# Nanobody design review: a SnoaL-like domain-containing protein

The target is a SnoaL-like domain-containing protein from Xylariaceae.

Target sequence: MPAPTRTELLEAAKGFCDSFAQKRSLDEILSHFSPGGEAGKEKKNDIIVLEHGLPRLAPFLGREFRGLEGAREYFETVGRYLSYEDMRFVEYVADADGEGEGEGGKVVARGKARFTWTETSQSWDETFVYVLQFDECVKLTRYEVWADSGAAYLAARGELAGAKA

Starting nanobody, numbered sequentially along the chain: EVQLVESGGGLVQAGGSLRLSCVASGITVSTGLLAWYRQPPGNERDWVATISGDFITYADSVKGRFTVSRDNAKNTLYLQMNSLEPEDTATYYCWDFRNGIWGQGTLVTVSS

Predicted structure:
Amino acid sequence: MPAPTRTELLEAAKGFCDSFAQKRSLDEILSHFSPGGEAGKEKKNDIIVLEHGLPRLAPFLGREFRGLEGAREYFETVGRYLSYEDMRFVEYVADADGEGEGEGGKVVARGKARFTWTETSQSWDETFVYVLQFDECVKLTRYEVWADSGAAYLAARGELAGAKA
Amino acid sequence: EVQLVESGGGLVQAGGSLRLSCVASGITVSTGLLAWYRQPPGNERDWVATISGDFITYADSVKGRFTVSRDNAKNTLYLQMNSLEPEDTATYYCWDFRNGIWGQGTLVTVSS
């Protein structure tokens, strides 16, 4: 099969990012991920989701969530602790030169949102980055997130500026 | 003052089971954002499991073998460890995300 074009990668990345920004169902969000291997062939950890940061700062940081089950767990974990509003993606950069095995290409997306740590009701505005890696069928195999882990840490503790007198 | 005190560690043979306890004071376990971590000898602390309300998540290396539970009347968090392997040898800690507090740990040694 021919490798995905730059346009196909960008369309796939936008589809995934918009599904999350628009708060589509978890099943719809997960439909953007690779369904895994063929029946009888195990690829339990061919999908990797990772939000970078020290694990002790928040429950969703610094550990790999593997497979479709792992991806589901990641979104459920984030949704347990965070809500967001005004999420939008302001820049996409595509690299269609997939030189690794089974790779279809990579897209970097820069997003903005207001996040709230639900339990403390403390909020912050942030700019975050997704690095999205796709297979030859333009399905996600790797979803990495860089976000403001310090703000999340402080919000979880009730210590974010302006929230305490 | 917030305090977490772990107990229940010990020496156990591979394939065995052990239940760890983390008794909390100054916070309410039923509503806390709490975790189990472990530190193998000579290594960094690794995440094991997190609980918040009824939402529980586990590290891949312990899924299906370890279970987190709590007893609200005793304000205690538990870690039930089944099918123990030598690789599970570590000092086990409670962590309170909200207050940034560790317990003092309890040592688990799994022998072959």

All structures here are predicted, and every effect on binding is judged from those models rather than measured.

## CDR3 and the target's R56, E119 and R157

The first variant is N99A+G100I, in the binder's CDR3. The backbone of N99 hydrogen-bonds to target R157, which G100 only grazes. The binder is likely far looser than the starting design, which remains the parent sequence, meaning the best design so far. The model finds no reliable placement for the variant. A branched isoleucine may crowd the loop, but the two effects cannot be separated.

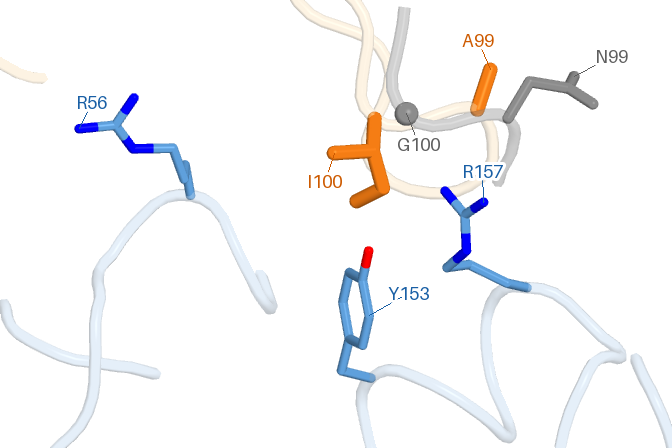
N99A+G100I with target R56, Y153 and R157, showing old side chains in gray, new ones in orange and target residues in blue. Throughout, dashed lines are the polar contacts of just the one model drawn; the text follows the consensus of the predictions, so the two can differ.

W95L replaces a CDR3 tryptophan that lies against target R56 and hydrogen-bonds to its backbone. The substitution is predicted to weaken binding greatly and is dropped. The binding geometry becomes uncertain, probably because leucine offers neither the indole NH for that bond nor a broad face for the arginine.

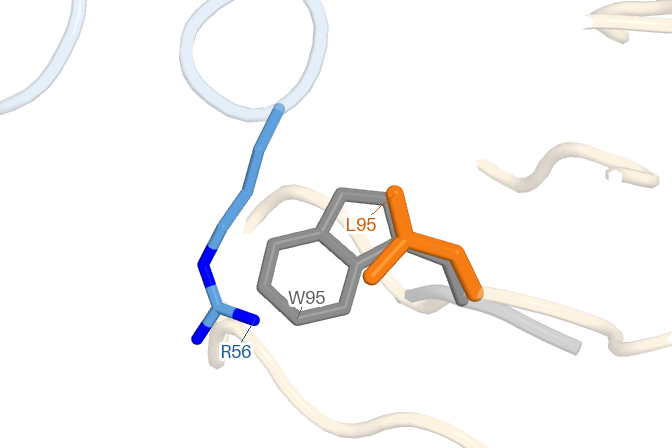
W95L beside target R56.

G100A adds a methyl group to the CDR3 glycine that grazes target R157. Put simply, the binder is expected to stick more tightly, and G100A joins the parent sequence. A100 makes light contact with target Y153 as well as R157. The methyl may fill a little space or steady the loop.

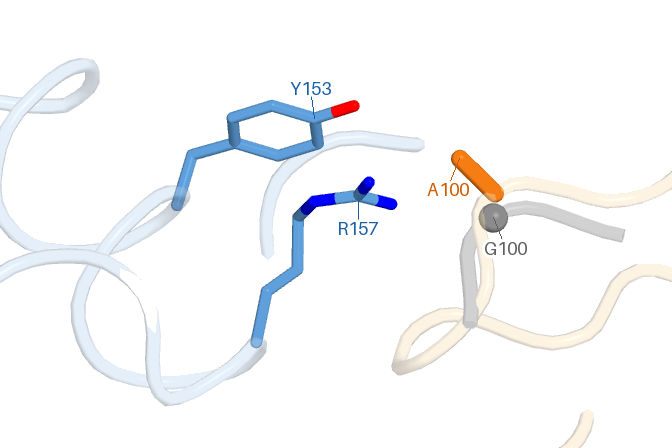
G100A with target Y153 and R157.

R98D reverses the charge of the CDR3 residue that forms a salt bridge with target E119. In this variant, the binder's predicted hold is much weaker, so R98 stays. No dependable complex emerges. The likely cause is that an attractive pair becomes two carboxylates that repel each other.

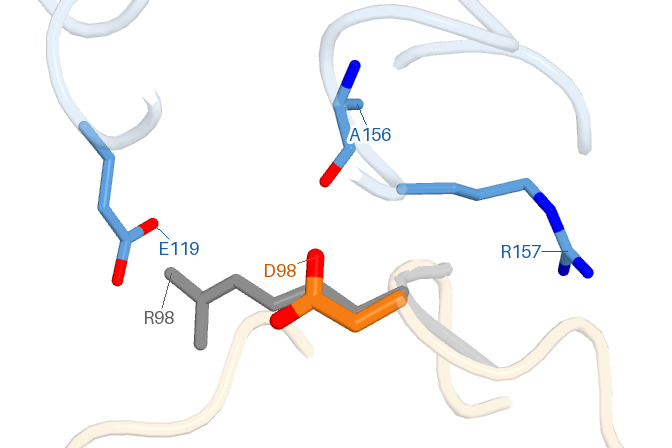
R98D laid onto the parent's pose, with target E119, A156 and R157.

## CDR2 beside the target's E73

Y58R changes a CDR2 tyrosine that only brushes target E73. Binding is likely on par with the parent sequence, which keeps Y58. The arginine is just as marginal a contact and forms no salt bridge, suggesting that a complementary charge achieves little at this position.

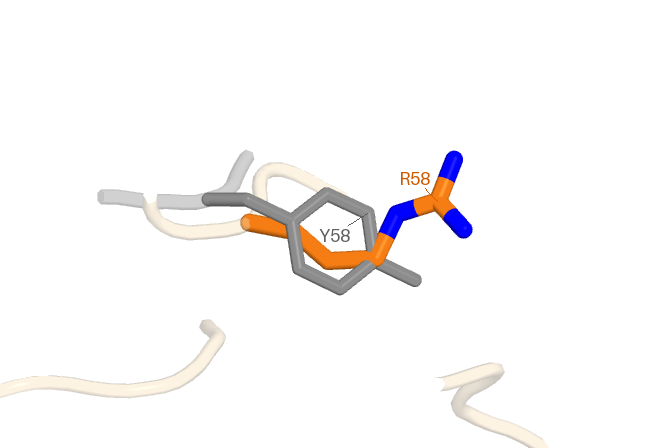
Y58R, with no target residue close enough to be drawn.

## The loops around the target's P59, Y81 and E119

L33F+N99I alters two binder loops. L33 in CDR1 rests against target P59 and Y81, while N99 makes its backbone bond to target R157. The pair is predicted to weaken binding sharply and is set aside. The model cannot settle on a complex. Phenylalanine may be too large for the leucine's space, or isoleucine may distort CDR3.

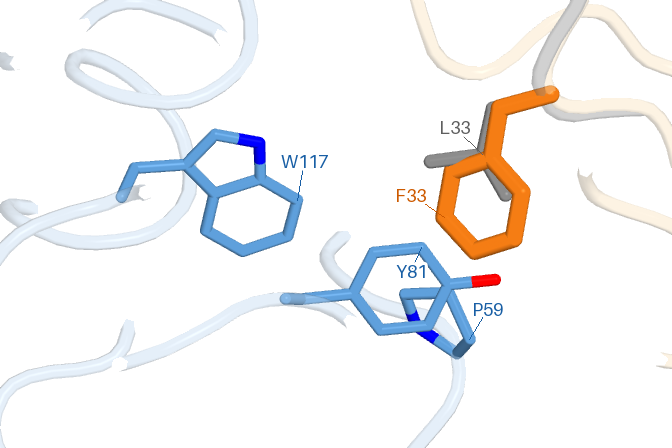
L33F from L33F+N99I, laid onto the parent's pose, with target P59, Y81 and W117.

F97W+A100G enlarges the CDR3 ring that covers target R56, L57, A58 and P59, and removes the methyl near target Y153 and R157. The binder is expected to stick far less tightly, and neither substitution is kept. Its placement is unreliable. Since this variant differs from the starting design only by F97W, the larger ring is the likely main problem.

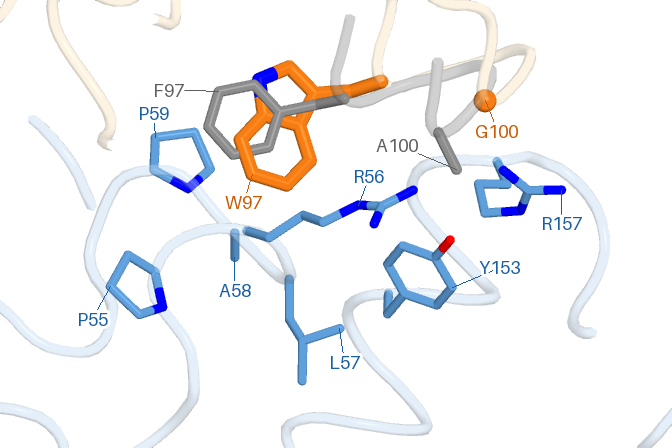
F97W+A100G with target P55 through P59, Y153 and R157.

R98F puts an aromatic ring in place of the binder arginine paired with target E119. Here the modelled hold on the target is far weaker, and the parent sequence stands. There is no trustworthy geometry to inspect, but a bulky nonpolar group is plausibly a poor neighbor for a carboxylate.

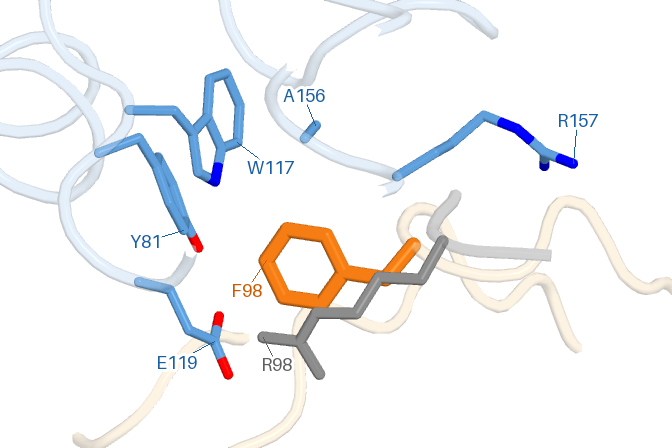
R98F with target Y81, W117, E119, A156 and R157.

T57W+F97V replaces the CDR2 threonine that sits against target E73 and the CDR3 ring that lies along target R56 to P59. The binder is likely much looser than the parent sequence, so the pair is discarded. No clear binding mode is found. Tryptophan may crowd CDR2 and valine may cover too little of the target, and either could be responsible.

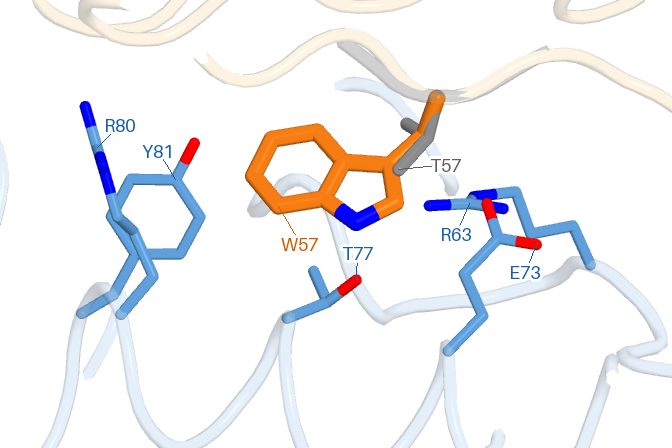
T57W from T57W+F97V, laid onto the parent's pose, with target R63, E73, T77, R80 and Y81.

## CDR2 and the helix carrying the target's T77, R80 and Y81

S52D changes a CDR2 serine whose backbone hydrogen-bonds to target R80 and which rests against target Y81. The substitution is predicted to strengthen binding and is carried forward. D52 keeps the backbone bond and adds a salt bridge to R80 and a hydrogen bond to Y81. These appear to outweigh the packing lost between binder T50 and target P59, and between binder F55 and target E76.

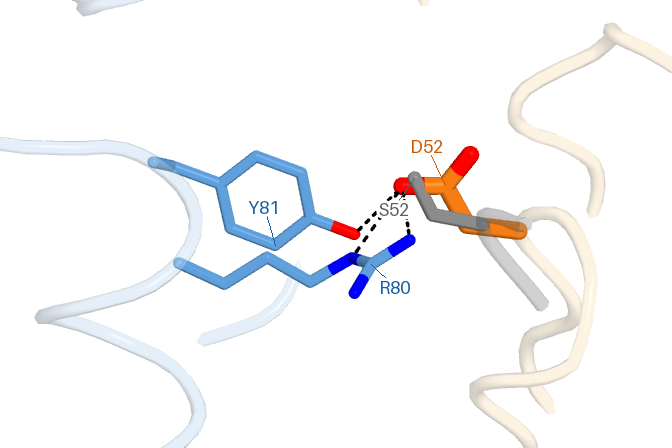
S52D with target R80 and Y81.

F55Y+F97Y adds a hydroxyl to each of two binder rings: F55 in CDR2, against target T77 and R80, and F97 in CDR3, against target R56 to P59. The binder is expected to stick more tightly, and both enter the parent sequence. Each ring keeps its packing, and Y55 gains a hydrogen bond to T77. That bond is a plausible reason, though neither substitution is tested alone.

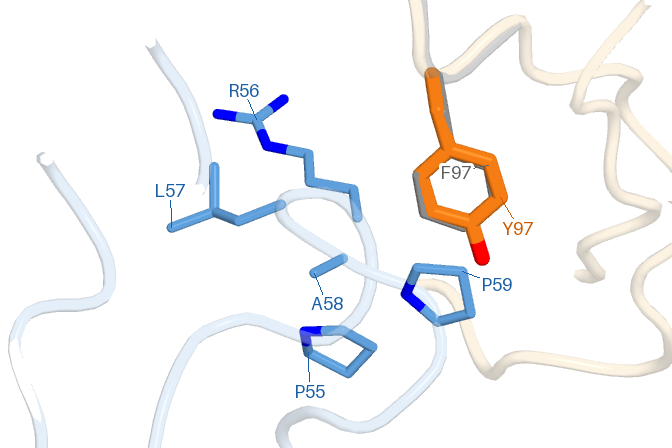
F97Y from F55Y+F97Y, with target P55, R56, L57, A58 and P59.

## The CDR1 and CDR3 face

L33F+Y97H changes two binder residues that meet target P59, with L33 also touching target Y81 and Y97 extending to target R56. In this variant, the predicted hold is much weaker, and the parent sequence is retained. The complex is poorly defined. Extra bulk at 33 or a smaller, more polar ring at 97 could disturb the packing around the proline.

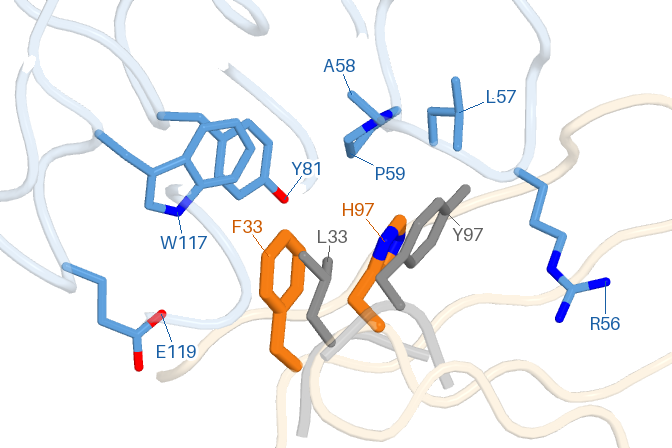
L33F+Y97H with target R56 through P59, Y81, W117 and E119.

L33N+N99T makes the leucine against target P59 and Y81 polar, and puts a branched side chain where the binder's backbone bonds to target R157. Binding is likely far looser than with the parent sequence, and the pair is not adopted. No credible pose results. Lost hydrophobic contact and an altered CDR3 shape are both possible explanations.

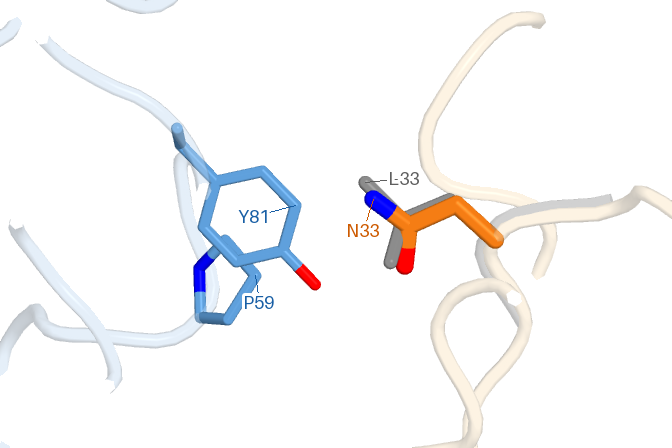
L33N from L33N+N99T, laid onto the parent's pose, with target P59 and Y81.

Y97D+N99H removes the CDR3 ring lying on target R56 to P59 and replaces the asparagine bonded to target R157. Together they are predicted to weaken binding severely, and both are dropped. The model cannot place the binder reliably. Aspartate probably cannot replace the ring's broad contact, even with an arginine nearby, although N99H may contribute.

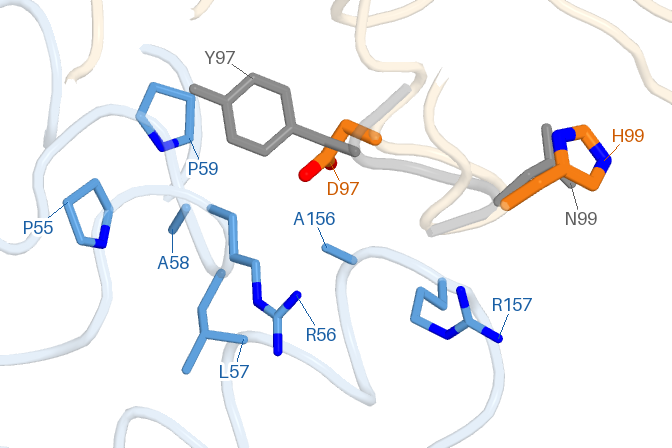
Y97D+N99H laid onto the parent's pose, with target P55 through P59, A156 and R157.

R98K exchanges one positive side chain for another. In the current parent, binder R98 pairs with target E119 and also makes a backbone hydrogen bond to target R157. Put simply, the binder is expected to stick about as before, and R98 stays. K98 keeps the salt bridge without the backbone bond, which suggests that charge matters more here than arginine's particular shape.

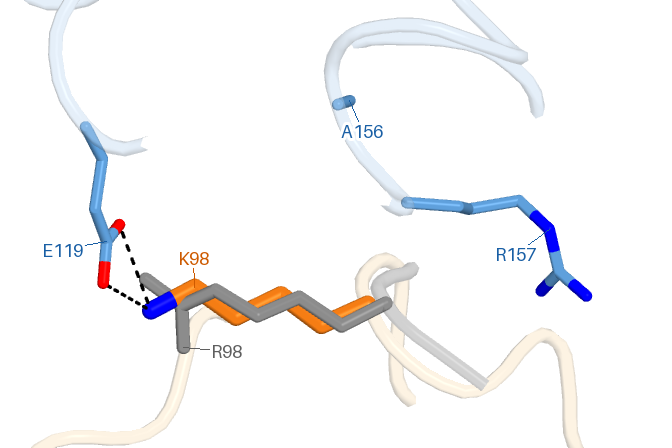
R98K with target E119, A156 and R157.

W95D+R98W replaces both the CDR3 tryptophan on target R56 and the arginine that engages target E119 and R157. The computed hold on the target is far weaker, and the parent sequence is unchanged. No convincing complex forms in the model. Both substitutions may hurt, since W95L and R98F each remove one of these side chains with a similar result.

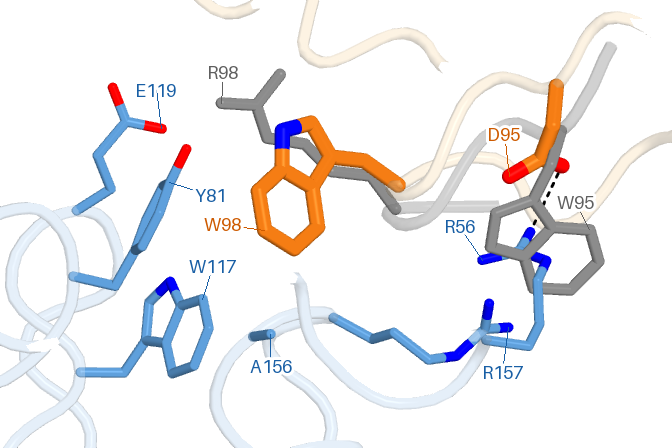
W95D+R98W with target R56, Y81, W117, E119, A156 and R157.

## Around the target's E73 and E119

T57Q lengthens a CDR2 residue that now only skims target R63, E73 and T77. The binder is likely tighter than the parent sequence, and the substitution is kept. Q57 hydrogen-bonds to each of these residues and lies against E73. Its longer reach, with an amide that both donates and accepts hydrogen bonds, probably suits this mixed polar patch.

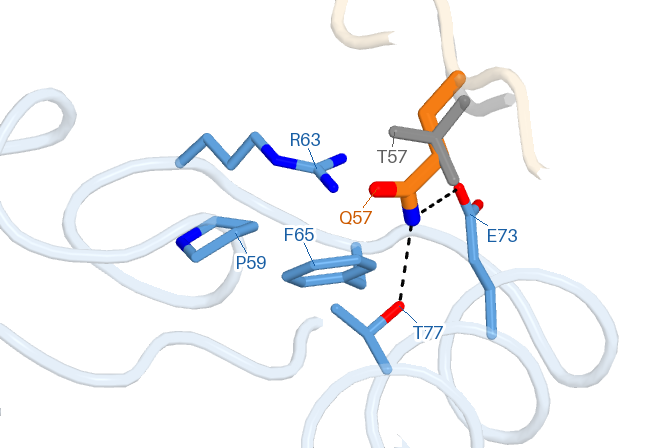
T57Q with target P59, R63, F65, E73 and T77.

R98G removes the binder side chain that forms the salt bridge with target E119. This is predicted to weaken binding, and R98 is retained. The complex can still be modelled, with G98 just grazing target R157 and binder Y97 gaining a hydrogen bond to the backbone of target P55. The setback is milder than with aspartate or phenylalanine in an earlier parent, perhaps because glycine loses the charge pair without adding repulsion or nonpolar bulk.

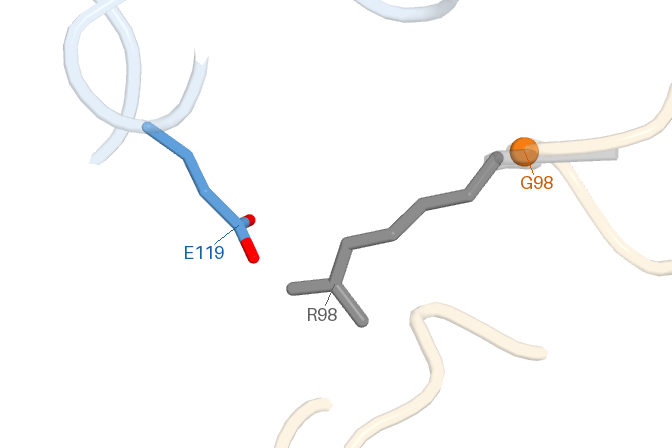
R98G beside target E119.

## The whole interface

The best design carries S52D+F55Y+T57Q+F97Y+G100A. It is predicted to bind far better than the starting nanobody, and its interface is modelled with confidence.

Final sequence: EVQLVESGGGLVQAGGSLRLSCVASGITVSTGLLAWYRQPPGNERDWVATIDGDYIQYADSVKGRFTVSRDNAKNTLYLQMNSLEPEDTATYYCWDYRNAIWGQGTLVTVSS

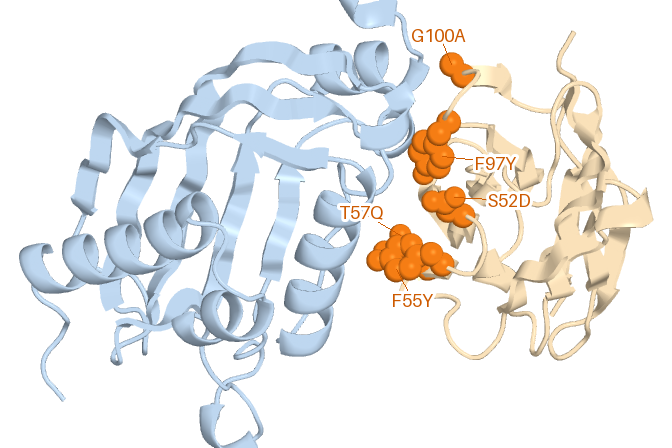
The final complex, with the target pale blue, the binder pale orange and the side chains of S52D+F55Y+T57Q+F97Y+G100A as orange spheres.

The predictions favor a binder that covers the target's R56 to P59 stretch with tryptophan at 95 and phenylalanine or tyrosine at 97, while L33 rests on target P59 and Y81. Binder position 98 needs a positive charge for target E119, from either arginine or lysine. The binder's N99 backbone bonds to target R157, and alanine is preferred to glycine at 100, where it finally sits against target Y153 and R157.

In CDR2, the models favor polar groups that reach their partners: aspartate at 52 for target R80 and Y81, glutamine at 57 for target R63, E73 and T77, and possibly tyrosine at 55 for T77. The binder's framework also makes contacts that no variant tests, with Y37 on target P55 and R56, W102 on R56, W47 on R63 and D60 paired with R66.

The predictions argue against leucine at binder position 95, tryptophan at 97, and loss of the positive charge at 98. Smaller residues at 97, tryptophan at 57, isoleucine at 100 and replacements of L33 or N99 also warrant caution, though they appear only in paired substitutions and their individual costs remain unknown.